The starting design was a 77-residue minibinder of four helices, set against the phenylpyruvate tautomerase PptA, a member of the 4-oxalocrotonate tautomerase family from Pseudomonadota.

Target sequence: MPLYLCNARPGAVSDTAKAQIAGDITRIHCEATGAPPAFVHVFFFEDGLAPDIGEGTIALYGNIRRGRTDAQKDQIKADMRHAVHQRTNVPLDGIGMSLQDVPASWVMEGGDIMPEPGEEAAWLVAHEAKVAAAKSA

Starting design: SRAEKRAARKLKKLVKKLRKMEGLSEKARKAIDKAEKLAKKGSIPASDLNSMLGELYYAFQDNIDEFLAAMNKVFQQ

Predicted starting complex, target first:
């Protein structure tokens, strides 16, 4: 269940481009990982983080779970950077991206292991039951 | 920098909203305390904000809808 953060200089990403980029990031992540689209969340920030992207105007941050080589992660980063370029006309040199591996300490202790690729449907059924139980408690 | 101060303020706002939630797990409370300590620095790099938001996101998986609502209120204004 990844979280993606898009930090951009004010005005660099129109509202239309935000919607298109969120869809592109979701598609690229889900194609690479097998995750359901409902698991992907994309948030856009402006102004407060812009200086950290140097002369560039957009920085992407995301997390990805195990099962990926460095080459696979580089491909995901390249695909997402290209998608942002296409939606914004910001040069690729102005679009940064980092992917963070999810630390084991962030996974729920005591047994809710994130599913392997291809097992997401069964895991989702169990997860929805847990979420429903937590909301009724 | 001005951006780093803004990041700390946004994290502080998020912490306030998350503390008001009921039924917080021990993991969620510990993540909130860590986030508050970070925000109290008053100025934080974007990488620290992003890492802390990722940690909170995973700590709140049992309350994910309420967590995302808080994120929207802080970061979509």
């Amino acid at each position: 269940m990844p979280l993606y953060l898009c930090n951009a200089r004010p005005g660099a990403v129109s509202d239309t481009a935000k919607a298109q980029i969120a869809g592109d990031i979701t598609r690229i992540h889900c194609e690479a990982t097998g995750a359901p689209p409902a698991f992907v969340h994309v948030f856009f920030f402006e102004d407060g983080l812009a200086p950290d992207i140097g002369e560039g105007t957009i920085a992407l941050y995301g997390n990805i779970r195990r099962g990926r080589t460095d080459a696979q992660k580089d491909q995901i980063k390249a695909d997402m950077r290209h998608a942002v370029h296409q939606r914004t006309n910001v040069p690729l040199d102005g679009i940064g991206m980092s992917l963070q591996d999810v630390p084991a300490s962030w996974v729920m202790e005591g047994g809710d292991i994130m599913p392997e690729p291809g097992e997401e449907a069964a895991w989702l059924v169990a997860h929805e039951a847990k979420v429903a139980a937590a909301k009724s408690a | 920098s001005r951006a780093e101060k803004r990041a700390a303020r946004k994290l502080k706002k998020l912490v306030k909203k998350l503390r008001k939630m009921e039924g917080l797990s021990e993991k969620a409370r510990k993540a909130i305390d860590k986030a508050e300590k970070l925000a109290k620095k008053g100025s934080i790099p974007a990488s620290d904000l992003n890492s802390m938001l990722g940690e909170l996101y995973y700590a709140f998986q049992d309350n994910i809808d309420e967590f995302l609502a808080a994120m929207n209120k802080v970061f979509q204004q």

Helix 3 of the binder laid Y57 against target M1, P2 and L3, and Y58 against target V102 and W106. Helix 4 covered the target strand bearing H41, F43 and F45, while helix 1 met the target around D47 to L49. All structures and binding outcomes here were predicted by computer, and none was measured.

The first design carried N72D in helix 4 and outperformed the start in silico. Both side chains rested on target F43, but the pose shifted: binder K10, L49 and N50 gained contacts with target L49, A50 and P51, respectively, while binder R6 lost its salt bridge to target D47. The benefit may have come from this reseating. The N72D design became the current lead.

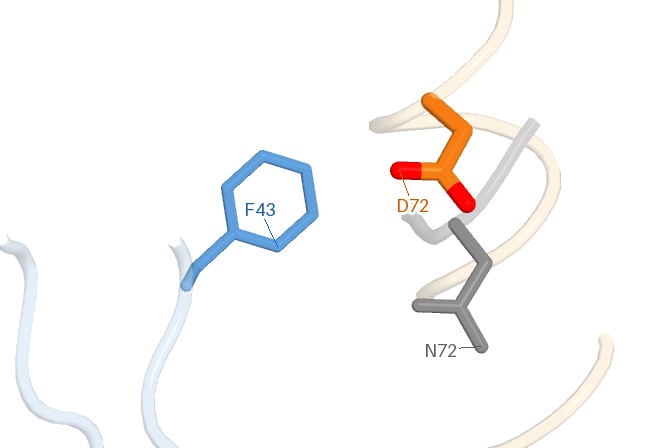
N72D beside target F43, with the old side chain in gray, the new one in orange and the target in blue. Each close-up shows one of several predicted models, with close polar atoms joined by dashes; a bond that most other predictions lack is treated as absent in the text.

L53I, in helix 3, came out behind the current lead in the prediction. Leucine had grazed target L3 and L5, whereas isoleucine grazed target L3 and F45. Isoleucine branches closer to the backbone, which may have suited this helical site less well.

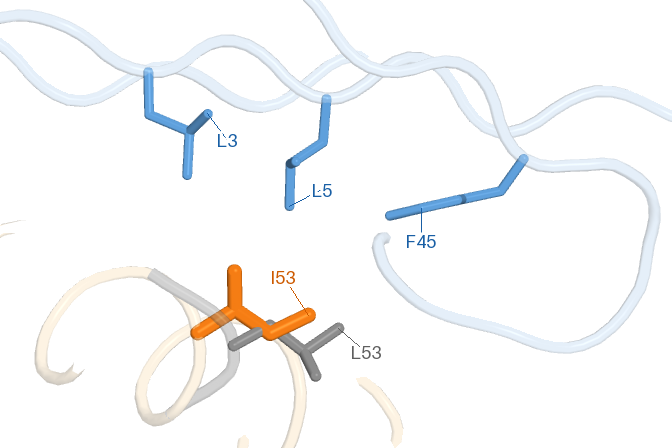
L53I with target L3, L5 and F45.

N50Q, also in helix 3, was expected to help. Glutamine kept the contacts with target P51 and Y61, and elsewhere binder Y57 gained a hydrogen bond to target H41. One extra methylene perhaps let the amide settle more comfortably. The current lead now carried N72D and N50Q.

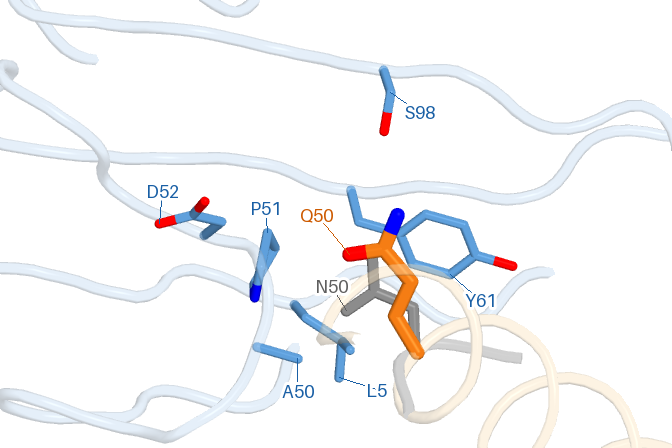
N50Q among target L5, A50, P51, D52, Y61 and S98.

At the same position, Q50Y underperformed by a wide margin in silico. Tyrosine reached target L5, F45 and Y61 and hydrogen-bonded to target N7, but the pose shifted and binder A46 lost its hold on target A50 and D52. The ring apparently won its new contacts at the expense of the surrounding fit.

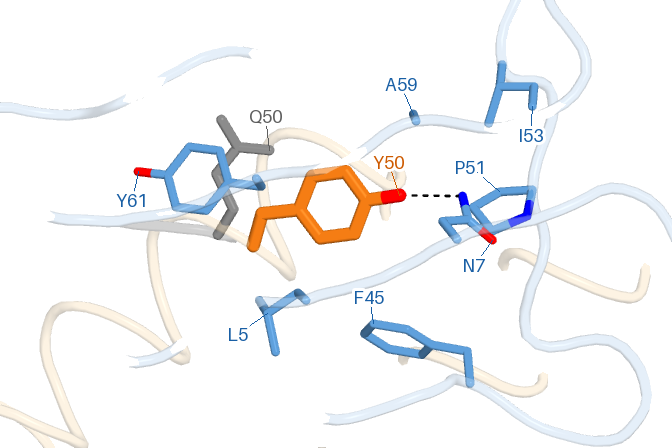
Q50Y with nearby target residues, including L5, N7, F45, P51 and Y61.

The design with A46Q in helix 3 fell behind in the prediction. Alanine had nestled against A50 and D52 in a target loop. Glutamine still met D52 and hydrogen-bonded to the backbone of target L49, but binder A7 lost contact with that leucine, and binder Y57 lost a hydrogen bond to the backbone of target F39. The longer side chain may have nudged the binder out of place.

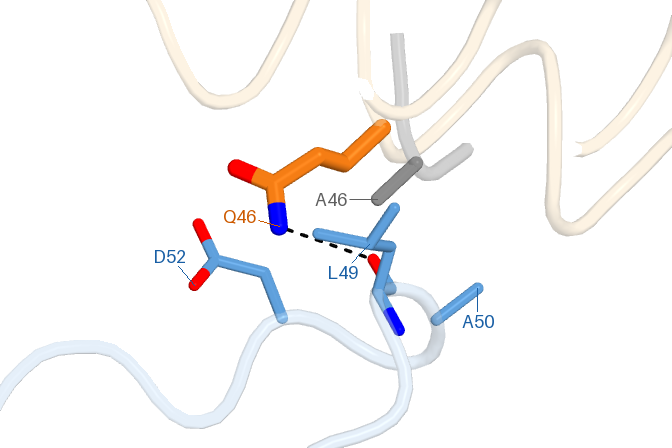
A46Q beside target L49, A50 and D52.

A46L was expected to hurt greatly. Leucine only brushed target N7 and L49, and the same contacts of binder A7 and Y57 disappeared. With both a polar and a nonpolar replacement disfavored, the likely virtue of alanine was its small size, and it stayed.

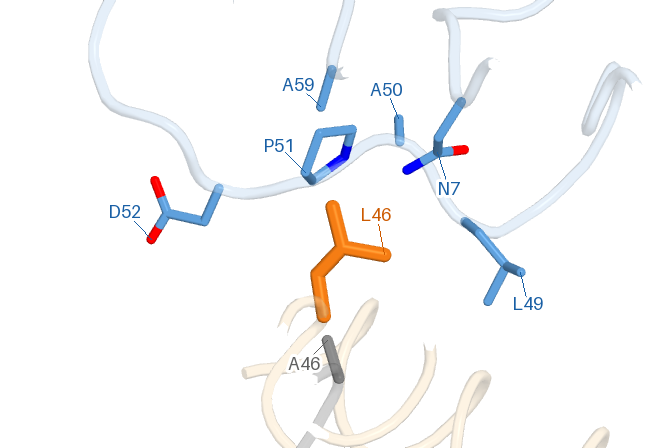
A46L with target N7, A59 and the loop from L49 to D52.

In helix 2, K30M came out far behind the current lead in the prediction. Lysine had formed a salt bridge with target E109, whereas the uncharged methionine found no lasting partner. The hydrogen bond from binder E55 to target W106 also vanished, suggesting that the charge pair had steadied this edge of the interface.

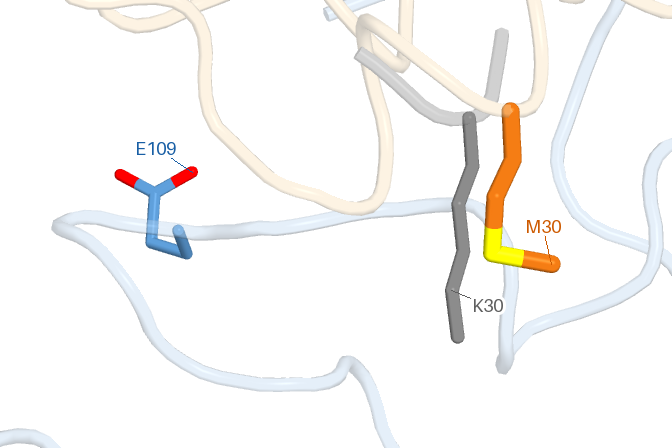
K30M and target E109.

The binder mutation L49E, in helix 3, underperformed in silico. Leucine had lain against target L49 and A50. Glutamate kept the first contact and hydrogen-bonded to the backbone of A50, but binder R6 and K10 both let go of target L49. A charge probably fitted poorly into the packing around that hydrophobic side chain.

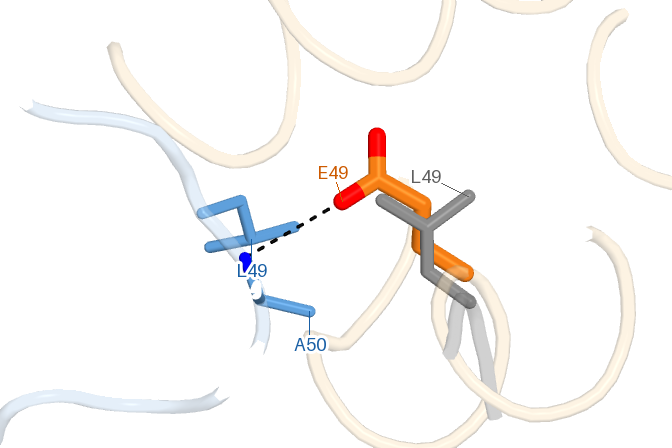
Binder L49E beside target L49 and A50.

Q61R, in a binder loop, was expected to hurt. Like glutamine, arginine touched target M1, and it added a hydrogen bond to the backbone of target E109. The contacts did not explain the decline.

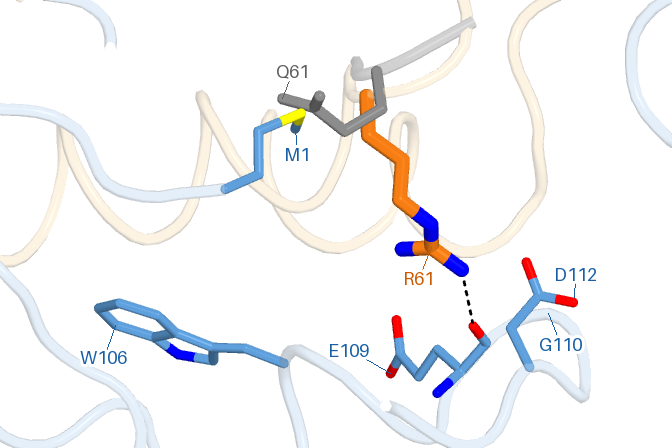
Q61R with target M1, W106, E109, G110 and D112.

With S51K in helix 3, the design underperformed badly in silico. The serine hydroxyl had hydrogen-bonded to target Q100, which lysine scarcely touched. Lysine can also donate hydrogen bonds, but it was presumably too long for a partner so close.

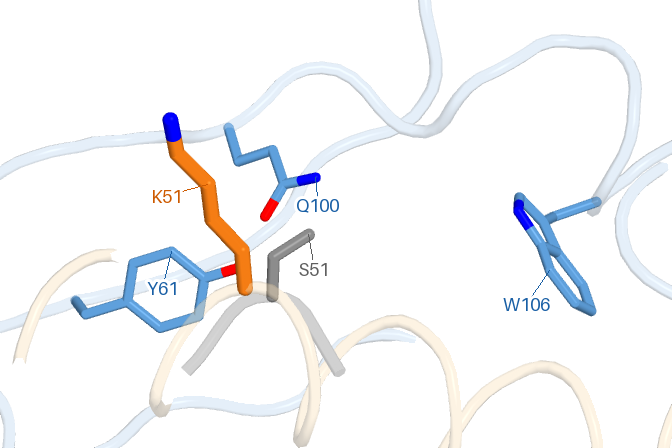
S51K with target Y61, Q100 and W106.

The prediction placed Q76S, near the end of helix 4, behind the current lead. Glutamine had hydrogen-bonded to the backbone of target F44, while serine made no persistent contact. The replacement was still polar, but probably too short to span the gap.

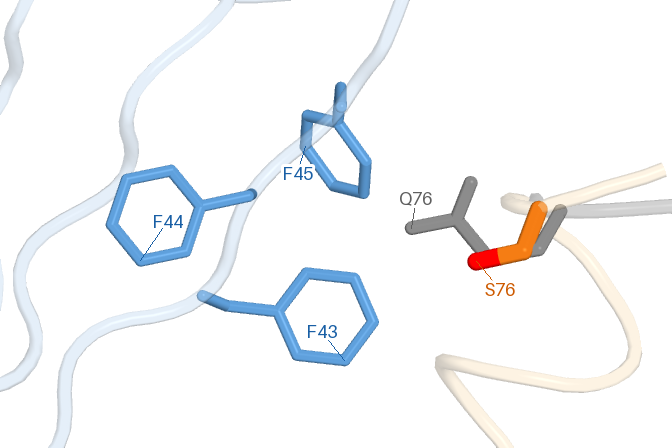
Q76S with target F43, F44 and F45.

I64L, in helix 4, left predicted binding about the same. A faint contact with target H41 gave way to an equally faint one with target M1. The position seemed peripheral, and the current lead kept its isoleucine.

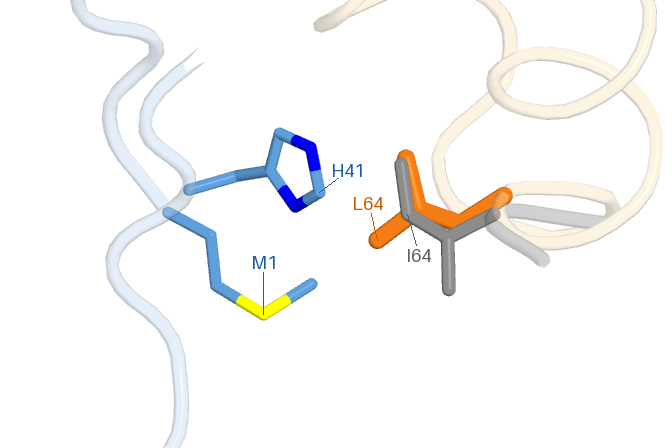
I64L with target M1 and H41.

L53I was tried again, now alongside N50Q, and came out far behind in the prediction. Isoleucine settled against target F45 in place of leucine's light contacts with target L3 and L5. Binder A7, K27 and Q61 all lost contacts, so the altered branching may have disturbed the fit well beyond its own site.

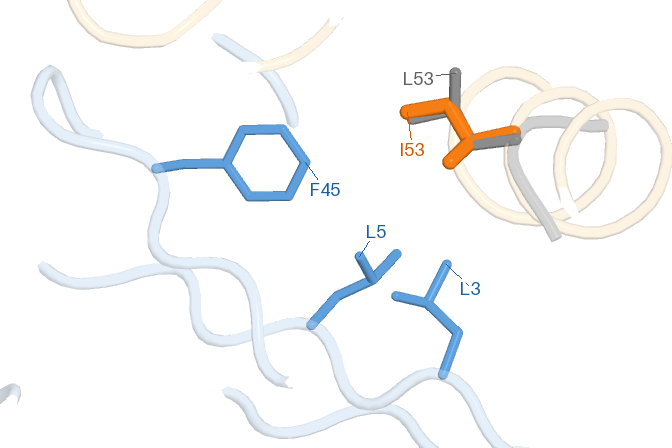
L53I in the design carrying N50Q, with target L3, L5 and F45.

The charge reversal E55K, in helix 3, underperformed in silico. Both side chains leaned on target W106, but only glutamate hydrogen-bonded to it. The indole NH of tryptophan needs an acceptor, which the lysine side chain cannot supply, and this plausibly accounted for the loss.

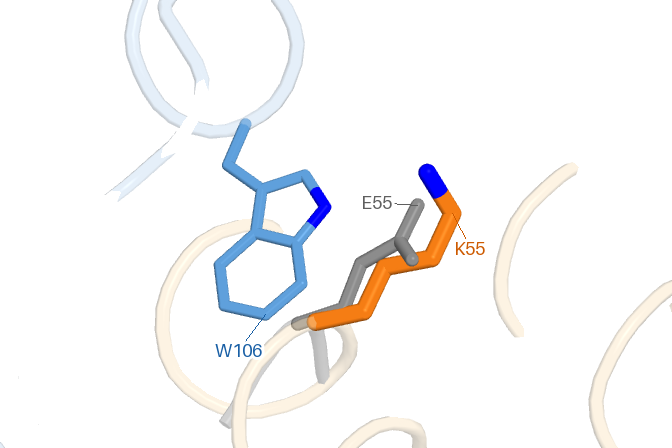
E55K beside target W106.

Back in helix 4, Q76Y was expected to hurt severely. Tyrosine lay against target F43 but gave up the hydrogen bond to the backbone of target F44. Aromatic packing appeared to be a poor substitute for that polar link.

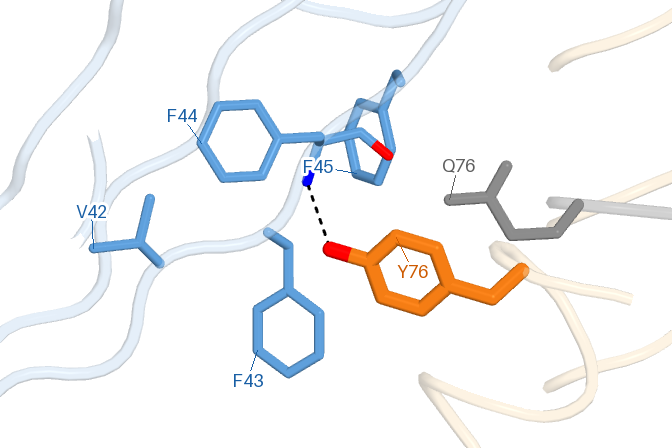
Q76Y with target V42, F43, F44 and F45.

Q76W also fell far behind in the prediction, and tryptophan held no stable contact with the target. All three replacements of binder Q76 had lost the same backbone hydrogen bond, which suggested that both the reach and the amide of glutamine mattered.

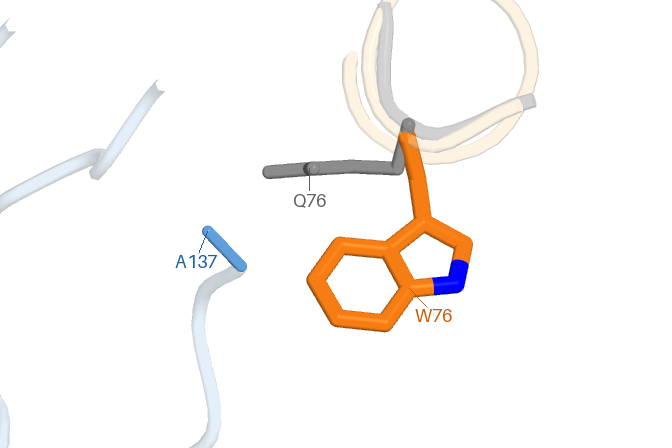
Q76W with target A137, the old binder superposed on the new pose.

Y58A, in helix 3, came out ahead in the prediction. Tyrosine had contacted target M1, V102 and W106 and hydrogen-bonded to the M1 backbone. Alanine only skimmed target M1, W106 and V107, and binder Y57 lost its hydrogen bonds to target P2 and H41. These losses did not explain the gain, although the large ring may have been crowded. Y58A joined N72D and N50Q in the current lead.

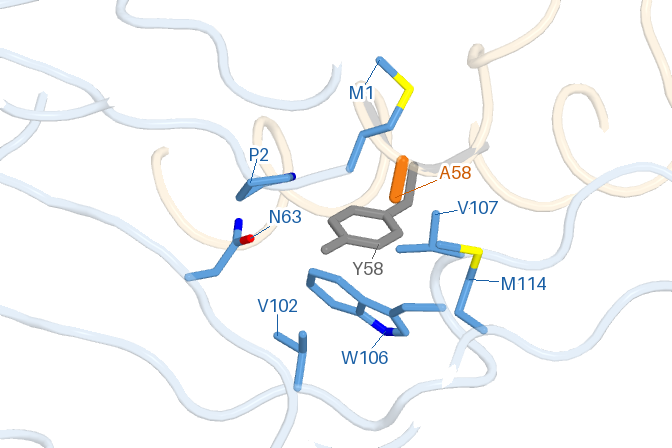
Y58A with nearby target residues, including M1, P2, V102, W106 and V107.

F60N, in helix 3, ran about level with the current lead in silico. Neither side chain engaged the target consistently, which probably explained the indifference, although binder D72 lost its contact with target F43. The mutation was not kept.

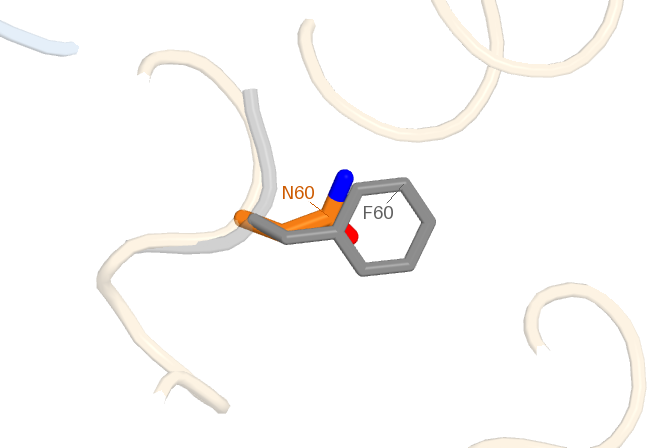
F60N, with no target residue near enough to be drawn.

The best design overall combined N50Q, Y58A and N72D. It far outperformed the starting design in silico, and its interface was predicted with confidence.

Final design: SRAEKRAARKLKKLVKKLRKMEGLSEKARKAIDKAEKLAKKGSIPASDLQSMLGELYAAFQDNIDEFLAAMDKVFQQ

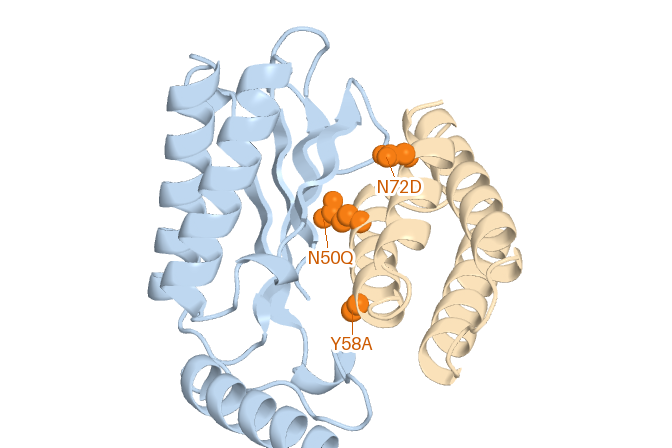
The whole final complex, with the target in pale blue, the binder in pale orange and the side chains changed by N50Q, Y58A and N72D as orange spheres.

The predictions favored a binder that covered three patches of PptA, largely through nonpolar packing. Binder Y57 laid its ring against target M1, P2, L3 and H41, with a hydrogen bond to the F39 backbone. Binder L68, M71 and F75 covered target F43 and F45. Binder R6, A7, K10 and L49 gathered around target L49. Of these binder positions only L49 was mutated, with leucine preferred to glutamate, so the roles of the others rested on the modelled structure alone.

Around those patches, the predictions favored polar binder side chains of matching length and chemistry: lysine at 30 for target E109, glutamine at 50 against target P51 and Y61, serine at 51 for target Q100, glutamate at 55 beside target W106, and glutamine at 76 for the backbone of target F44. They also preferred alanine at binder positions 46 and 58, leucine over isoleucine at 53, glutamine over arginine at 61, and aspartate over asparagine at 72. The changes to avoid were added bulk at 46, aromatic rings at 50 or 76, and removal of the polar partnerships at 30, 51, 55 and 76. An extra contact or hydrogen bond was not, by itself, a reliable sign of better predicted binding.